Scientist: Our target is a SET domain-containing protein-lysine N-methyltransferase, and I want to know which part of its surface this 66-residue, helix-rich binder covers before we change anything. Here are the two chains.

Target sequence: MDVSTYISQKGKKGAKSKIEGRGLLAVKPIKKGEIVAIKGGHIIDWETLKKHEKLIGASYLQIADDFILAPLTKSEIDKVMMFLNHSCSPNVGVRGEITFVAMRDIKAGEELTIDYAMIDDNNYRMKCSCGARNCRKVVTGKDWKRKDLQRKYGNYFSTFLLAKIKREK

Starting binder sequence: MEPLFPYYKFSSPKSFREALYVMKSNFYAFLKESKDDNPEARKFSLRILKELDKQIKKDLKKEKKK

Backbone model:
């Protein structure tokens, strides 16, 4: 069973990040609309994630209120991980639940980043070190509720978040 | 033009089968609309659709057993 994440050949995963740890770097120019990643993994629930928390760590993607994509074995971790770091000034958004696309033209040498507000509705919280001028300093799993981000990212939120945003009007 | 995908009303799935169905449906809808002609992305996309079909079939078997 091949649960590997697709990474564009125009990107290099696991490269040293200027933001934090390892990241995903553009090694060739990427045009707006190009697919940079397609997330793989197994569909699990939060109970299963909690059970395997030590193994999975941060290598999961929420796809719905109650469902997540994640690796389930140690050998799957690097295959499933996108290395897509958070930035408060991102260049990648999401279409559907698992397809990550360039929101603008991206030059070779740029790190590929996403605002986690586009993919999370959960209870996480982290200090942000993205370095952007507009950095929020703290990023939470509830940032999708912010109206300024809703206007900024438009339809680049995961579909389950778009549905919530439309209901809240 | 850039509205929600056709299956967005299933964005609150209540079971693994519903979650698989929603994810596959929105993924397939995006592949139809994508102008990315990269052959590696296309090849991988077809593999992902096949894998999601396997996971849906596996979930259906579990539901019949209870």
């Amino acid at each position: 069973m091949d649960v590997s994440t697709y990474i564009s050949q125009k990107g290099k995963k696991g490269a040293k990040s200027k933001i934090e740890g390892r990241g995903l770097l553009a090694v060739k120019p990427i045009k707006k609309g190009e697919i940079v990643a397609i997330k793989g993994g197994h569909i699990i629930d939060w109970e299963t994630l909690k059970k395997h928390e030590k193994l999975i760590g941060a290598s999961y993607l929420q796809i719905a209120d109650d469902f997540i994509l994640a690796p389930l074995t140690k050998s799957e971790i690097d295959k499933v991980m996108m290395f897509l770091n958070h930035s408060c000034s991102p260049n990648v958004g999401v279409r559907g639940e698992i397809t990550f696309v360039a929101m603008r033209d991206i030059k070779a040498g740029e790190e590929l980043t996403i605002d986690y507000a586009m993919i999370d509705d959960n209870n996480y919280r982290m200090k942000c070190s993205c370095g952007a001028r507009n950095c929020r300093k703290v990023v939470t799993g509830k940032d999708w509720k912010r109206k300024d981000l809703q206007r900024k990212y438009g339809n680049y939120f995961s579909t389950f978040l778009l549905a919530k945003i439309k209901r809240e009007k | 033009m850039e509205p929600l995908f056709p299956y967005y009303k299933f964005s609150s799935p209540k079971s693994f089968r519903e979650a698989l169905y929603v994810m596959k449906s929105n993924f397939y809808a995006f592949l139809k609309e994508s102008k990315d002609d990269n052959p590696e992305a296309r090849k991988f996309s077809l593999r992902i659709l096949k894998e999601l079909d396997k996971q849906i079939k596996k979930d259906l078997k579990k539901e019949k057993k209870k």

Colleague: It covers a mostly greasy surface with polar edges. Helix 1 of the binder lies over target residues Ile38, Ile43, Phe67 and Ile98, with Arg95 and Glu97 beside them. Helix 2 meets the target's N-terminal stretch, from Met1 to Tyr6. A binder loop reaches Ala64 and Phe160. Keep in mind that the structures and the binding effects we discuss are all computed, not measured.

Scientist: First round, on helix 1. Can I order Asn26Glu without worrying about losing binding?

Colleague: Asn26 hydrogen-bonds to the target's Glu97. Yes, predicted binding improves, and this becomes the template. Glu26 is modelled with hydrogen bonds to the backbone of Glu97, Ile98 and Thr99 and to the Thr99 side chain. The pose also shifts. The likely reason is that the new side chain satisfies more polar partners, enough to outweigh sitting near an acidic residue.

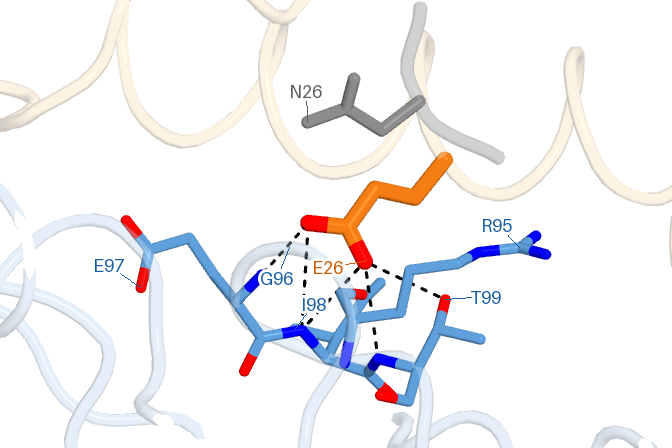
Asn26Glu, with the old side chain in gray, the new one in orange and target residues Arg95, Gly96, Glu97, Ile98 and Thr99 in blue; the old binder is laid onto the new pose. These views use one predicted model apiece and draw its polar contacts as dashes; only those that persist from model to model count as bonds in the text.

Scientist: Next, two mutations together: Pro13Ala in the loop and Phe30Tyr on helix 1. Which better describes the variant: a stronger binder than the template, or a weaker one?

Colleague: Pro13 rests on the target's Ala64, and Phe30 on Tyr6, Ile35 and Ile38. A weaker one, by prediction, so the template stays. Ala13 has only marginal contact, and Tyr30 keeps only Ile35. Binder Glu33 also loses its salt bridge with target Arg95. Less greasy contact may explain the drop, but the two mutations can't be separated.

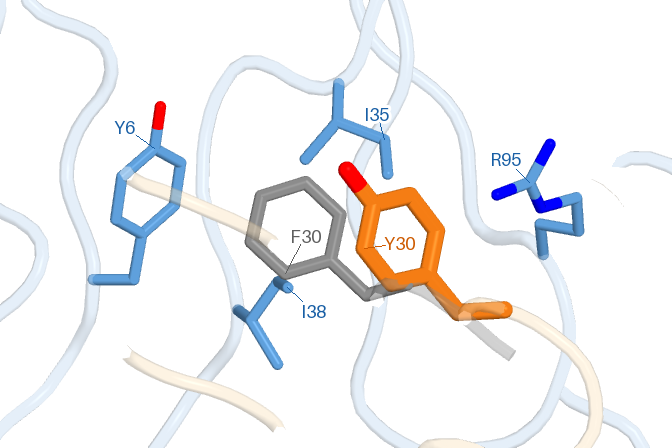
Phe30Tyr, with target residues Tyr6, Ile35, Ile38 and Arg95.

Scientist: Back to position 26. How does Glu26Val alter the interaction between binder and target?

Colleague: Glu26 holds that set of hydrogen bonds to Glu97, Ile98 and Thr99. The interaction is predicted to be greatly diminished, and the template is unchanged. Val26 touches only Ile98, and the pose shifts. Valine can't make side-chain hydrogen bonds, so losing them all is the probable cause.

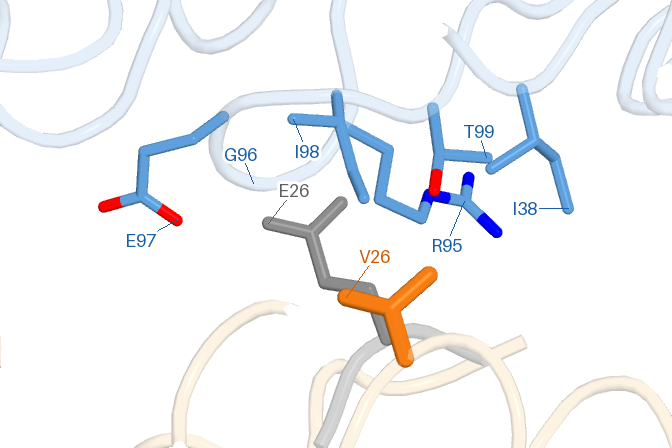
Glu26Val, with target residues Ile38, Arg95, Gly96, Glu97, Ile98 and Thr99.

Scientist: Now helix 2, with Ala41Leu and Ile48Arg together. Is that variant an improvement over the template?

Colleague: Ala41 touches the target's Tyr6, and Ile48 touches Asp2. Yes, an improvement in the predictions, and it becomes the template. Leu41 reaches Tyr6 and Ile35. Arg48 forms a salt bridge with Asp2 and hydrogen bonds to Ser4 and to the backbone of Asp2 and Ser4. A larger greasy residue and a positive charge near an acid both make sense here, though the round doesn't show how much each contributes.

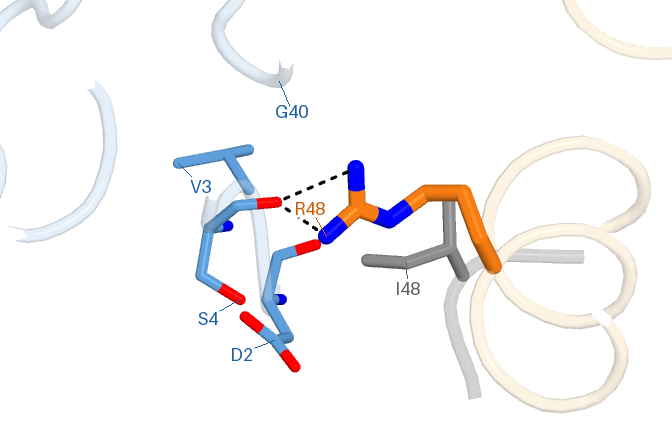
Ile48Arg, with target residues Asp2, Val3, Ser4 and Gly40.

Scientist: Phe10Thr in the loop plus Phe44Ile on helix 2. Would this variant bind the target less well than the template?

Colleague: Phe10 has no steady contact, while Phe44 sits against the target's Ser4, Thr5 and Tyr6. Yes, far less well by prediction; the template stays. Thr10 gains a hydrogen bond from its own backbone to Arg167, but Ile44 keeps only Tyr6, and Arg48 loses its salt bridge with Asp2. Losing an aromatic ring beside Tyr6 may matter, but Phe10Thr could share the blame.

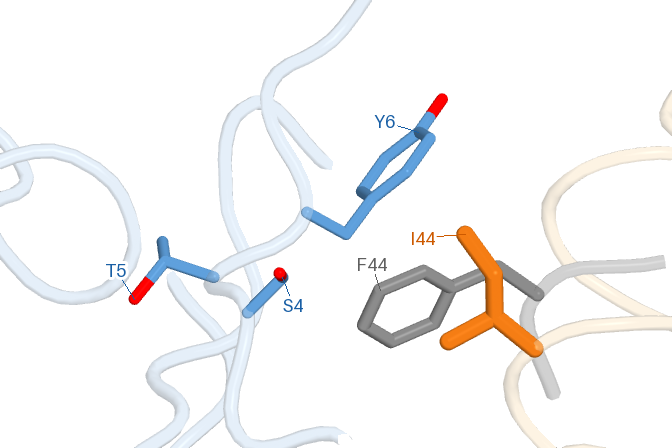
Phe44Ile, with target residues Ser4, Thr5 and Tyr6.

Scientist: Quick sanity check on Tyr7Thr, in the N-terminal loop: gain, loss or wash?

Colleague: Tyr7 has no steady contact with the target. A wash, by prediction, so the template stays. Thr7 makes no steady contact either, which fits a position outside the interface.

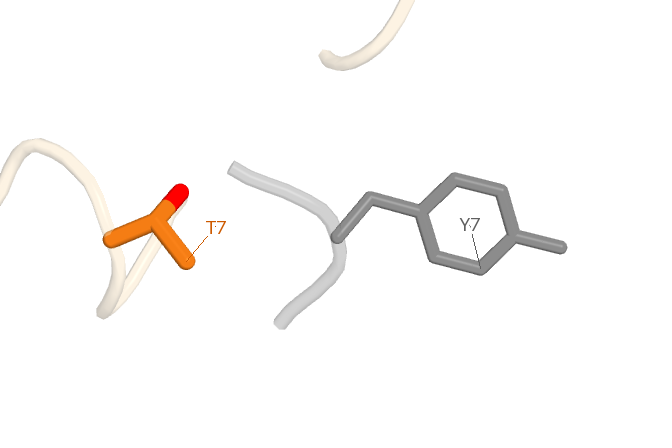
Tyr7Thr, with the old binder laid onto the new pose and no target residue close enough to be drawn.

Scientist: Can I order Ser15Lys, in the loop just before helix 1, without worrying about losing binding?

Colleague: Ser15 only grazes the target's Phe67. No, binding likely drops, and by a lot; the template stays. Lys15 does lie against Phe67, but the pose shifts, Pro13 leaves Ala64, Ala19 leaves Ile43, and Arg48 loses its salt bridge with Asp2. A charged side chain is probably a poor match for a greasy patch.

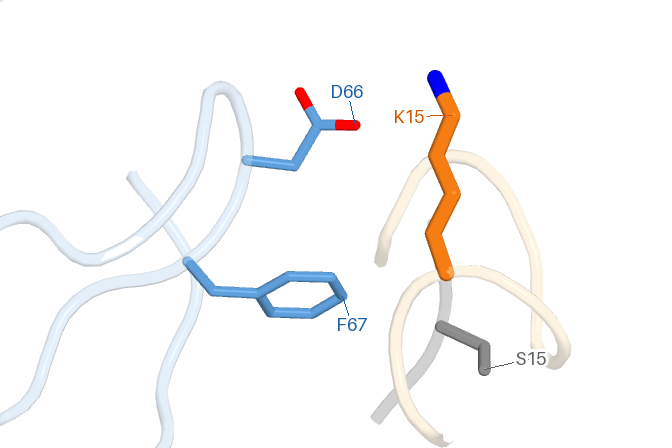
Ser15Lys, with target residues Asp66 and Phe67.

Scientist: Two on helix 1: Phe16Tyr and Phe30Ile. Which describes this variant better, a stronger binder than the template or a weaker one?

Colleague: Phe16 touches the target's Ile43, and Phe30 touches Ile35. A stronger one, by prediction, and it becomes the template. Tyr16 keeps Ile43, while Ile30 touches both Ile35 and Ile38. A compact greasy side chain seems to suit that pair of isoleucines, although Phe16Tyr may contribute too. The gain comes despite the modelled loss of the Arg48 salt bridge with Asp2.

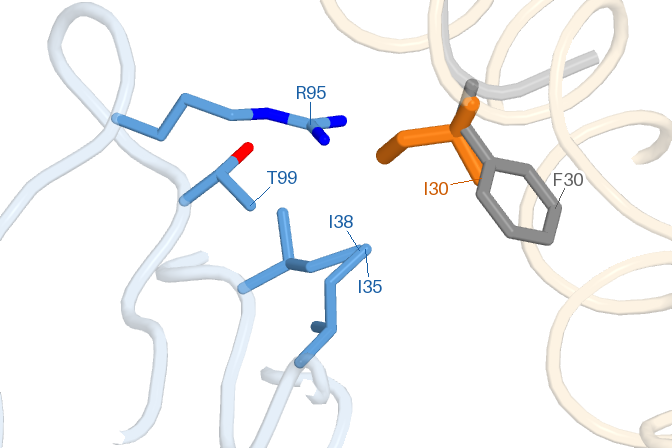
Phe30Ile, with target residues Ile35, Ile38, Arg95 and Thr99.

Scientist: Tyr7Thr again, now with Phe44Tyr. How does the pair alter the interaction?

Colleague: Tyr7 still touches nothing steadily, and Phe44 covers Ser4, Thr5 and Tyr6. The interaction is predicted to be essentially unaltered, so the template stays. Tyr44 adds a hydrogen bond to the backbone of Ser4 and a contact with Ile38, but Ile30 loses Ile38 and Glu26 loses Ile98. Those gains and losses may cancel.

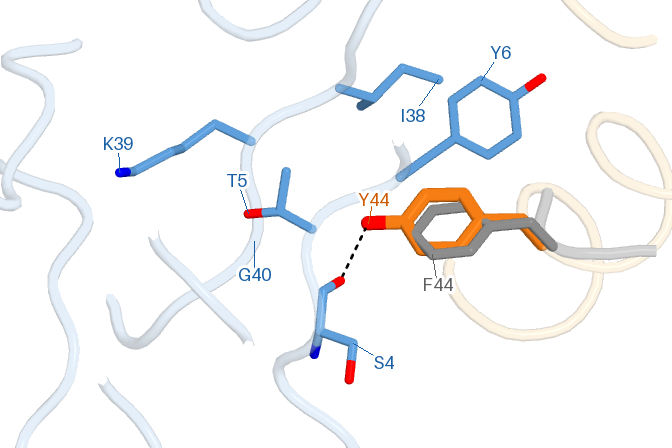
Phe44Tyr, from the round with Tyr7Thr, with target residues Ser4, Thr5, Tyr6, Ile38, Lys39 and Gly40.

Scientist: Met23Arg and Glu26Asp, both on helix 1. Is this variant an improvement over the template?

Colleague: Met23 sits among the target's Ile43, Leu69 and Ile98, and Glu26 holds its hydrogen bonds. No, it's a step backward in the predictions; the template stays. Arg23 gains a salt bridge with Glu97 but keeps only Ile98 of its greasy contacts. Asp26 loses the hydrogen bonds and is left near Glu97, which carries the same charge. One salt bridge apparently doesn't repay those losses, and the two mutations aren't separated.

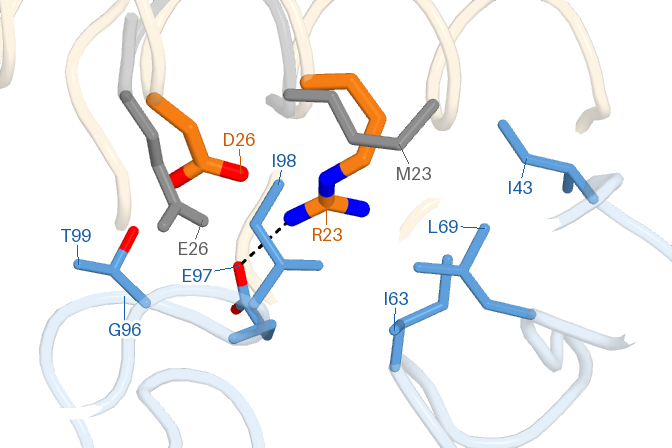
Met23Arg and Glu26Asp, with target residues Ile43, Ile63, Leu69, Gly96, Glu97, Ile98 and Thr99.

Scientist: Pro3Ile near the N-terminus, with Ser15Lys. Would it bind the target less well than the template?

Colleague: Pro3 has no steady contact, and Ser15 grazes Phe67. Yes, less well, by prediction; the template stays. Ile3 also finds no steady contact. Lys15 again covers Phe67 while the pose shifts and Pro13 and Ala19 lose their partners. That matches the earlier lysine result, so Ser15Lys is the likelier culprit.

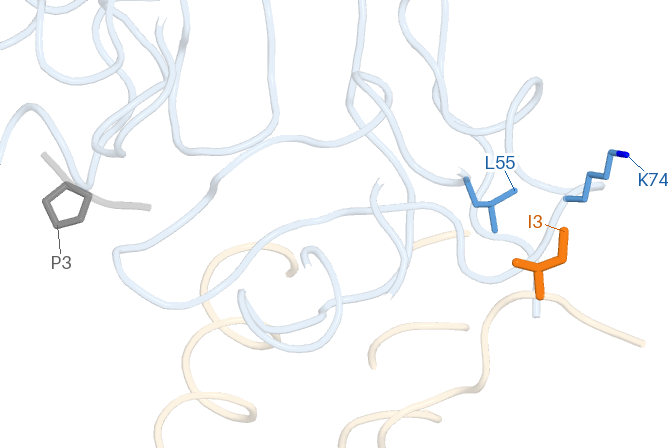
Pro3Ile, with the old binder laid onto the new pose and target residues Leu55 and Lys74.

Scientist: Ser12Met in the loop, plus Phe44Tyr. Gain, loss or wash?

Colleague: Ser12 hydrogen-bonds to the backbone of Asp65 and touches Phe160; Phe44 has its usual three neighbors. A wash, in the predictions, and the template stays. Met12 trades its old contacts for Ala163, Lys164 and Arg167. Tyr44 again bonds to the Ser4 backbone and meets Ile38. New contacts seem to offset lost ones.

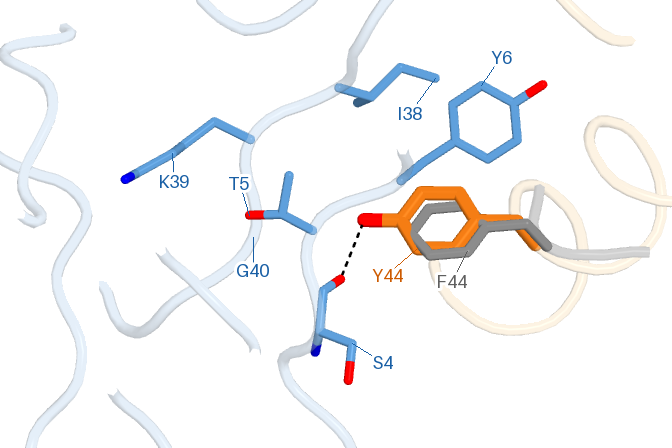
Phe44Tyr, from the round with Ser12Met, with target residues Ser4, Thr5, Tyr6, Ile38, Lys39 and Gly40.

Scientist: Can I order Leu4Glu, in the N-terminal loop, with Phe44Tyr and not worry about losing binding?

Colleague: Leu4 has no steady contact, and Phe44 sits on Ser4, Thr5 and Tyr6. Yes, binding should hold steady, by prediction; the template stays. Glu4 touches nothing steadily, and Tyr44 makes the same exchange as before. A charge at position 4 probably matters little because the target isn't in reach.

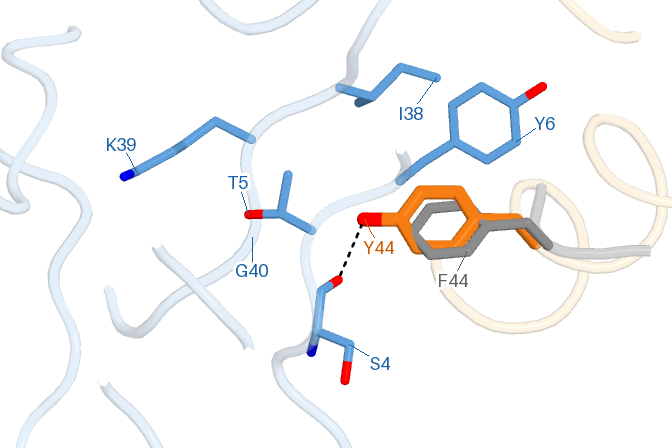
Phe44Tyr, from the round with Leu4Glu, with target residues Ser4, Thr5, Tyr6, Ile38, Lys39 and Gly40.

Scientist: Phe44Tyr with Glu51Tyr, both on helix 2. Stronger than the template, or weaker?

Colleague: Glu51 lies against the target's Asp2, an unfavorable pairing of like charges, and Phe44 is as before. Neither; predicted binding is equivalent, and the template stays. Tyr51 touches Val3 and hydrogen-bonds to His42, but Arg48 loses Val3 and its bond to the Ser4 backbone. Relief of the charge clash may be offset by that loss.

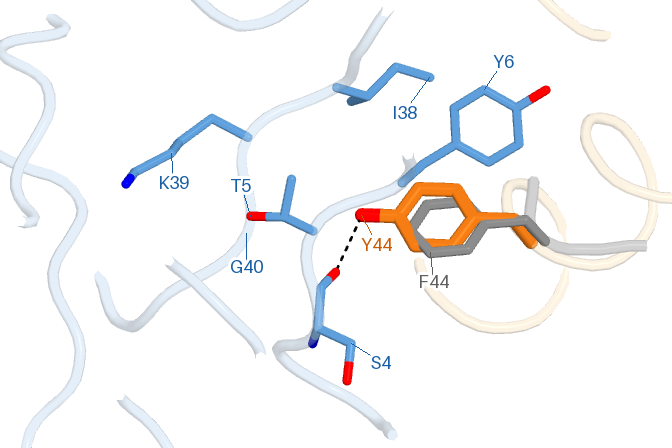
Phe44Tyr, from the round with Glu51Tyr, with target residues Ser4, Thr5, Tyr6, Ile38, Lys39 and Gly40.

Scientist: How does combining Ser12Met with Glu51Tyr alter the interaction?

Colleague: Ser12 bonds to the Asp65 backbone and touches Phe160; Glu51 faces Asp2. The predictions leave the interaction unaltered, and the template stays. Met12 moves to Ala163 and Lys164, Tyr51 to Val3, and Gln55 lets go of Met1. Again, contacts are exchanged rather than clearly added.

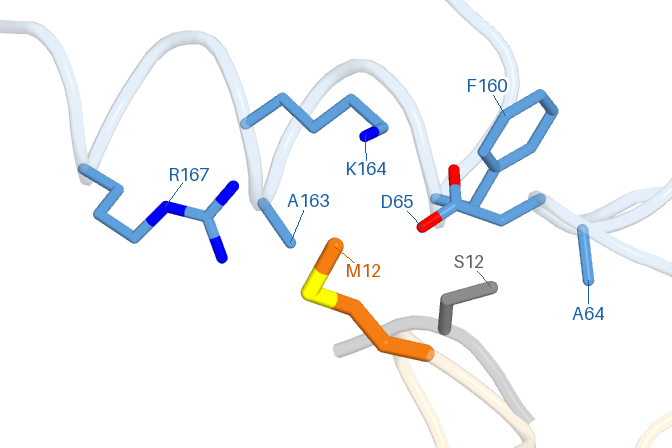
Ser12Met, with target residues Ala64, Asp65, Phe160, Ala163, Lys164 and Arg167.

Scientist: Tyr16Val on helix 1 and Phe44Ile on helix 2. Is this an improvement over the template?

Colleague: Tyr16 touches Ile43, and Phe44 covers Ser4, Thr5 and Tyr6. No, a step backward, by prediction; the template stays. Val16 keeps Ile43 and adds Phe67, but Ile44 is left with Tyr6 alone. Phe44Ile has now appeared in two losing pairs, so the missing ring is a reasonable suspect, though not an isolated one.

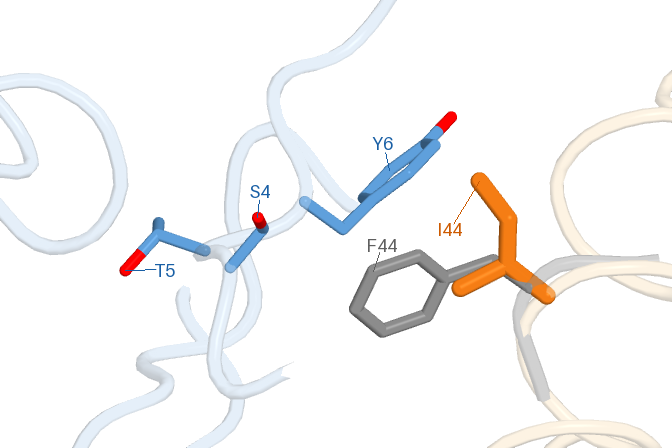
Phe44Ile, from the round with Tyr16Val, with target residues Ser4, Thr5 and Tyr6.

Scientist: Leu41Ser and Arg48Leu, on helix 2. Would this bind the target less well than the template?

Colleague: Leu41 touches Tyr6; Arg48 touches Val3 and hydrogen-bonds to the Ser4 backbone. Yes, far less well by prediction, so the template stays. Ser41 still meets Tyr6, but with a small polar side chain, and Leu48 has only a faint contact with Asp2. Losing greasy bulk at one site and hydrogen bonding at the other probably hurts; the shares are unknown.

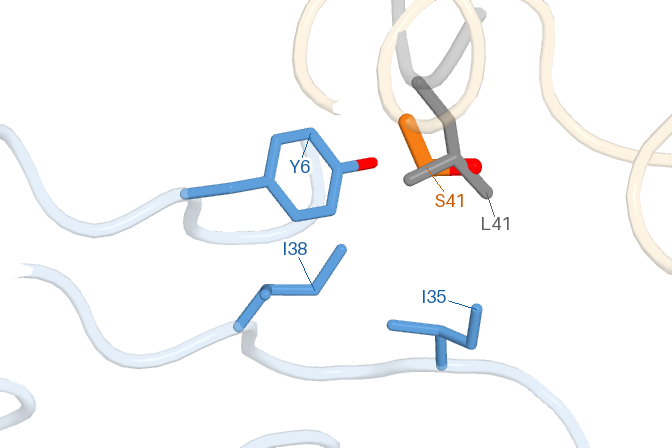
Leu41Ser, with target residues Tyr6, Ile35 and Ile38.

Scientist: Ile30Pro, on helix 1: gain, loss or wash?

Colleague: Ile30 touches Ile35 and Ile38. A loss, by prediction; the template stays. Pro30 keeps Ile35 but not Ile38. Proline also tends to disrupt helices, which may add to the cost.

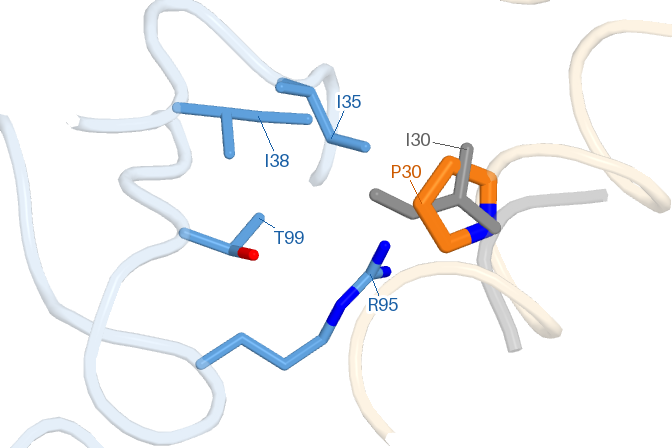
Ile30Pro, with target residues Ile35, Ile38, Arg95 and Thr99.

Scientist: And Phe44Tyr by itself, can I order that without worrying about losing binding?

Colleague: Phe44 covers Ser4, Thr5 and Tyr6. Yes, binding should hold steady, by prediction, and the template stays. Tyr44 gains the Ser4 backbone bond and Ile38, while Glu26 loses contact with Glu97 and Ile98, and Ile30 loses Ile38. Both residues are aromatic, which may be why they are interchangeable here.

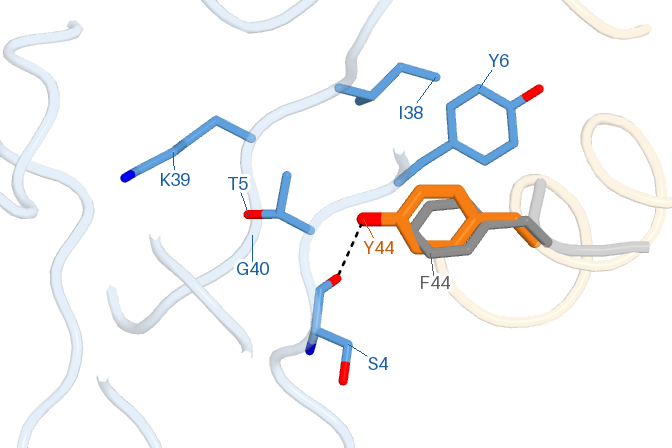
Phe44Tyr alone, with target residues Ser4, Thr5, Tyr6, Ile38, Lys39 and Gly40.

Scientist: So which design ends up on top?

Colleague: The one carrying Phe16Tyr, Asn26Glu, Phe30Ile, Ala41Leu and Ile48Arg. It is predicted to bind far better than the starting design.

Final binder sequence: MEPLFPYYKFSSPKSYREALYVMKSEFYAILKESKDDNPELRKFSLRRLKELDKQIKKDLKKEKKK

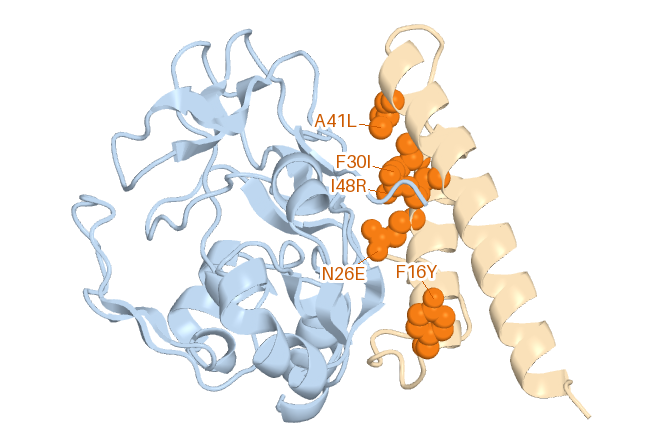
The whole final complex, with the target in pale blue, the binder in pale orange and the side chains that differ from the start as orange spheres.

Scientist: What does this target want from a binder, then?

Colleague: The predictions favor a greasy helix 1 with one well-placed polar residue. Position 26 is the clearest case: glutamate, with its hydrogen bonds to Glu97, Ile98 and Thr99, beats asparagine and, by a wide margin, valine. Position 30 favors isoleucine against Ile35 and Ile38; proline costs binding, while the evidence against the aromatics comes from paired mutations. Methionine at 23 looks worth keeping among Ile43, Leu69 and Ile98, though its arginine swap was tested only alongside Glu26Asp.

On helix 2, position 44 wants an aromatic ring over Thr5 and Tyr6, and phenylalanine or tyrosine serves equally well. Leucine at 41 and arginine at 48 are favored as a pair, facing Tyr6 and the Asp2 to Ser4 stretch. Avoid lysine at 15, near Phe67. Positions 12 and 51 look tolerant of the changes tried, and 4 and 7, which don't touch the target, offer little to gain.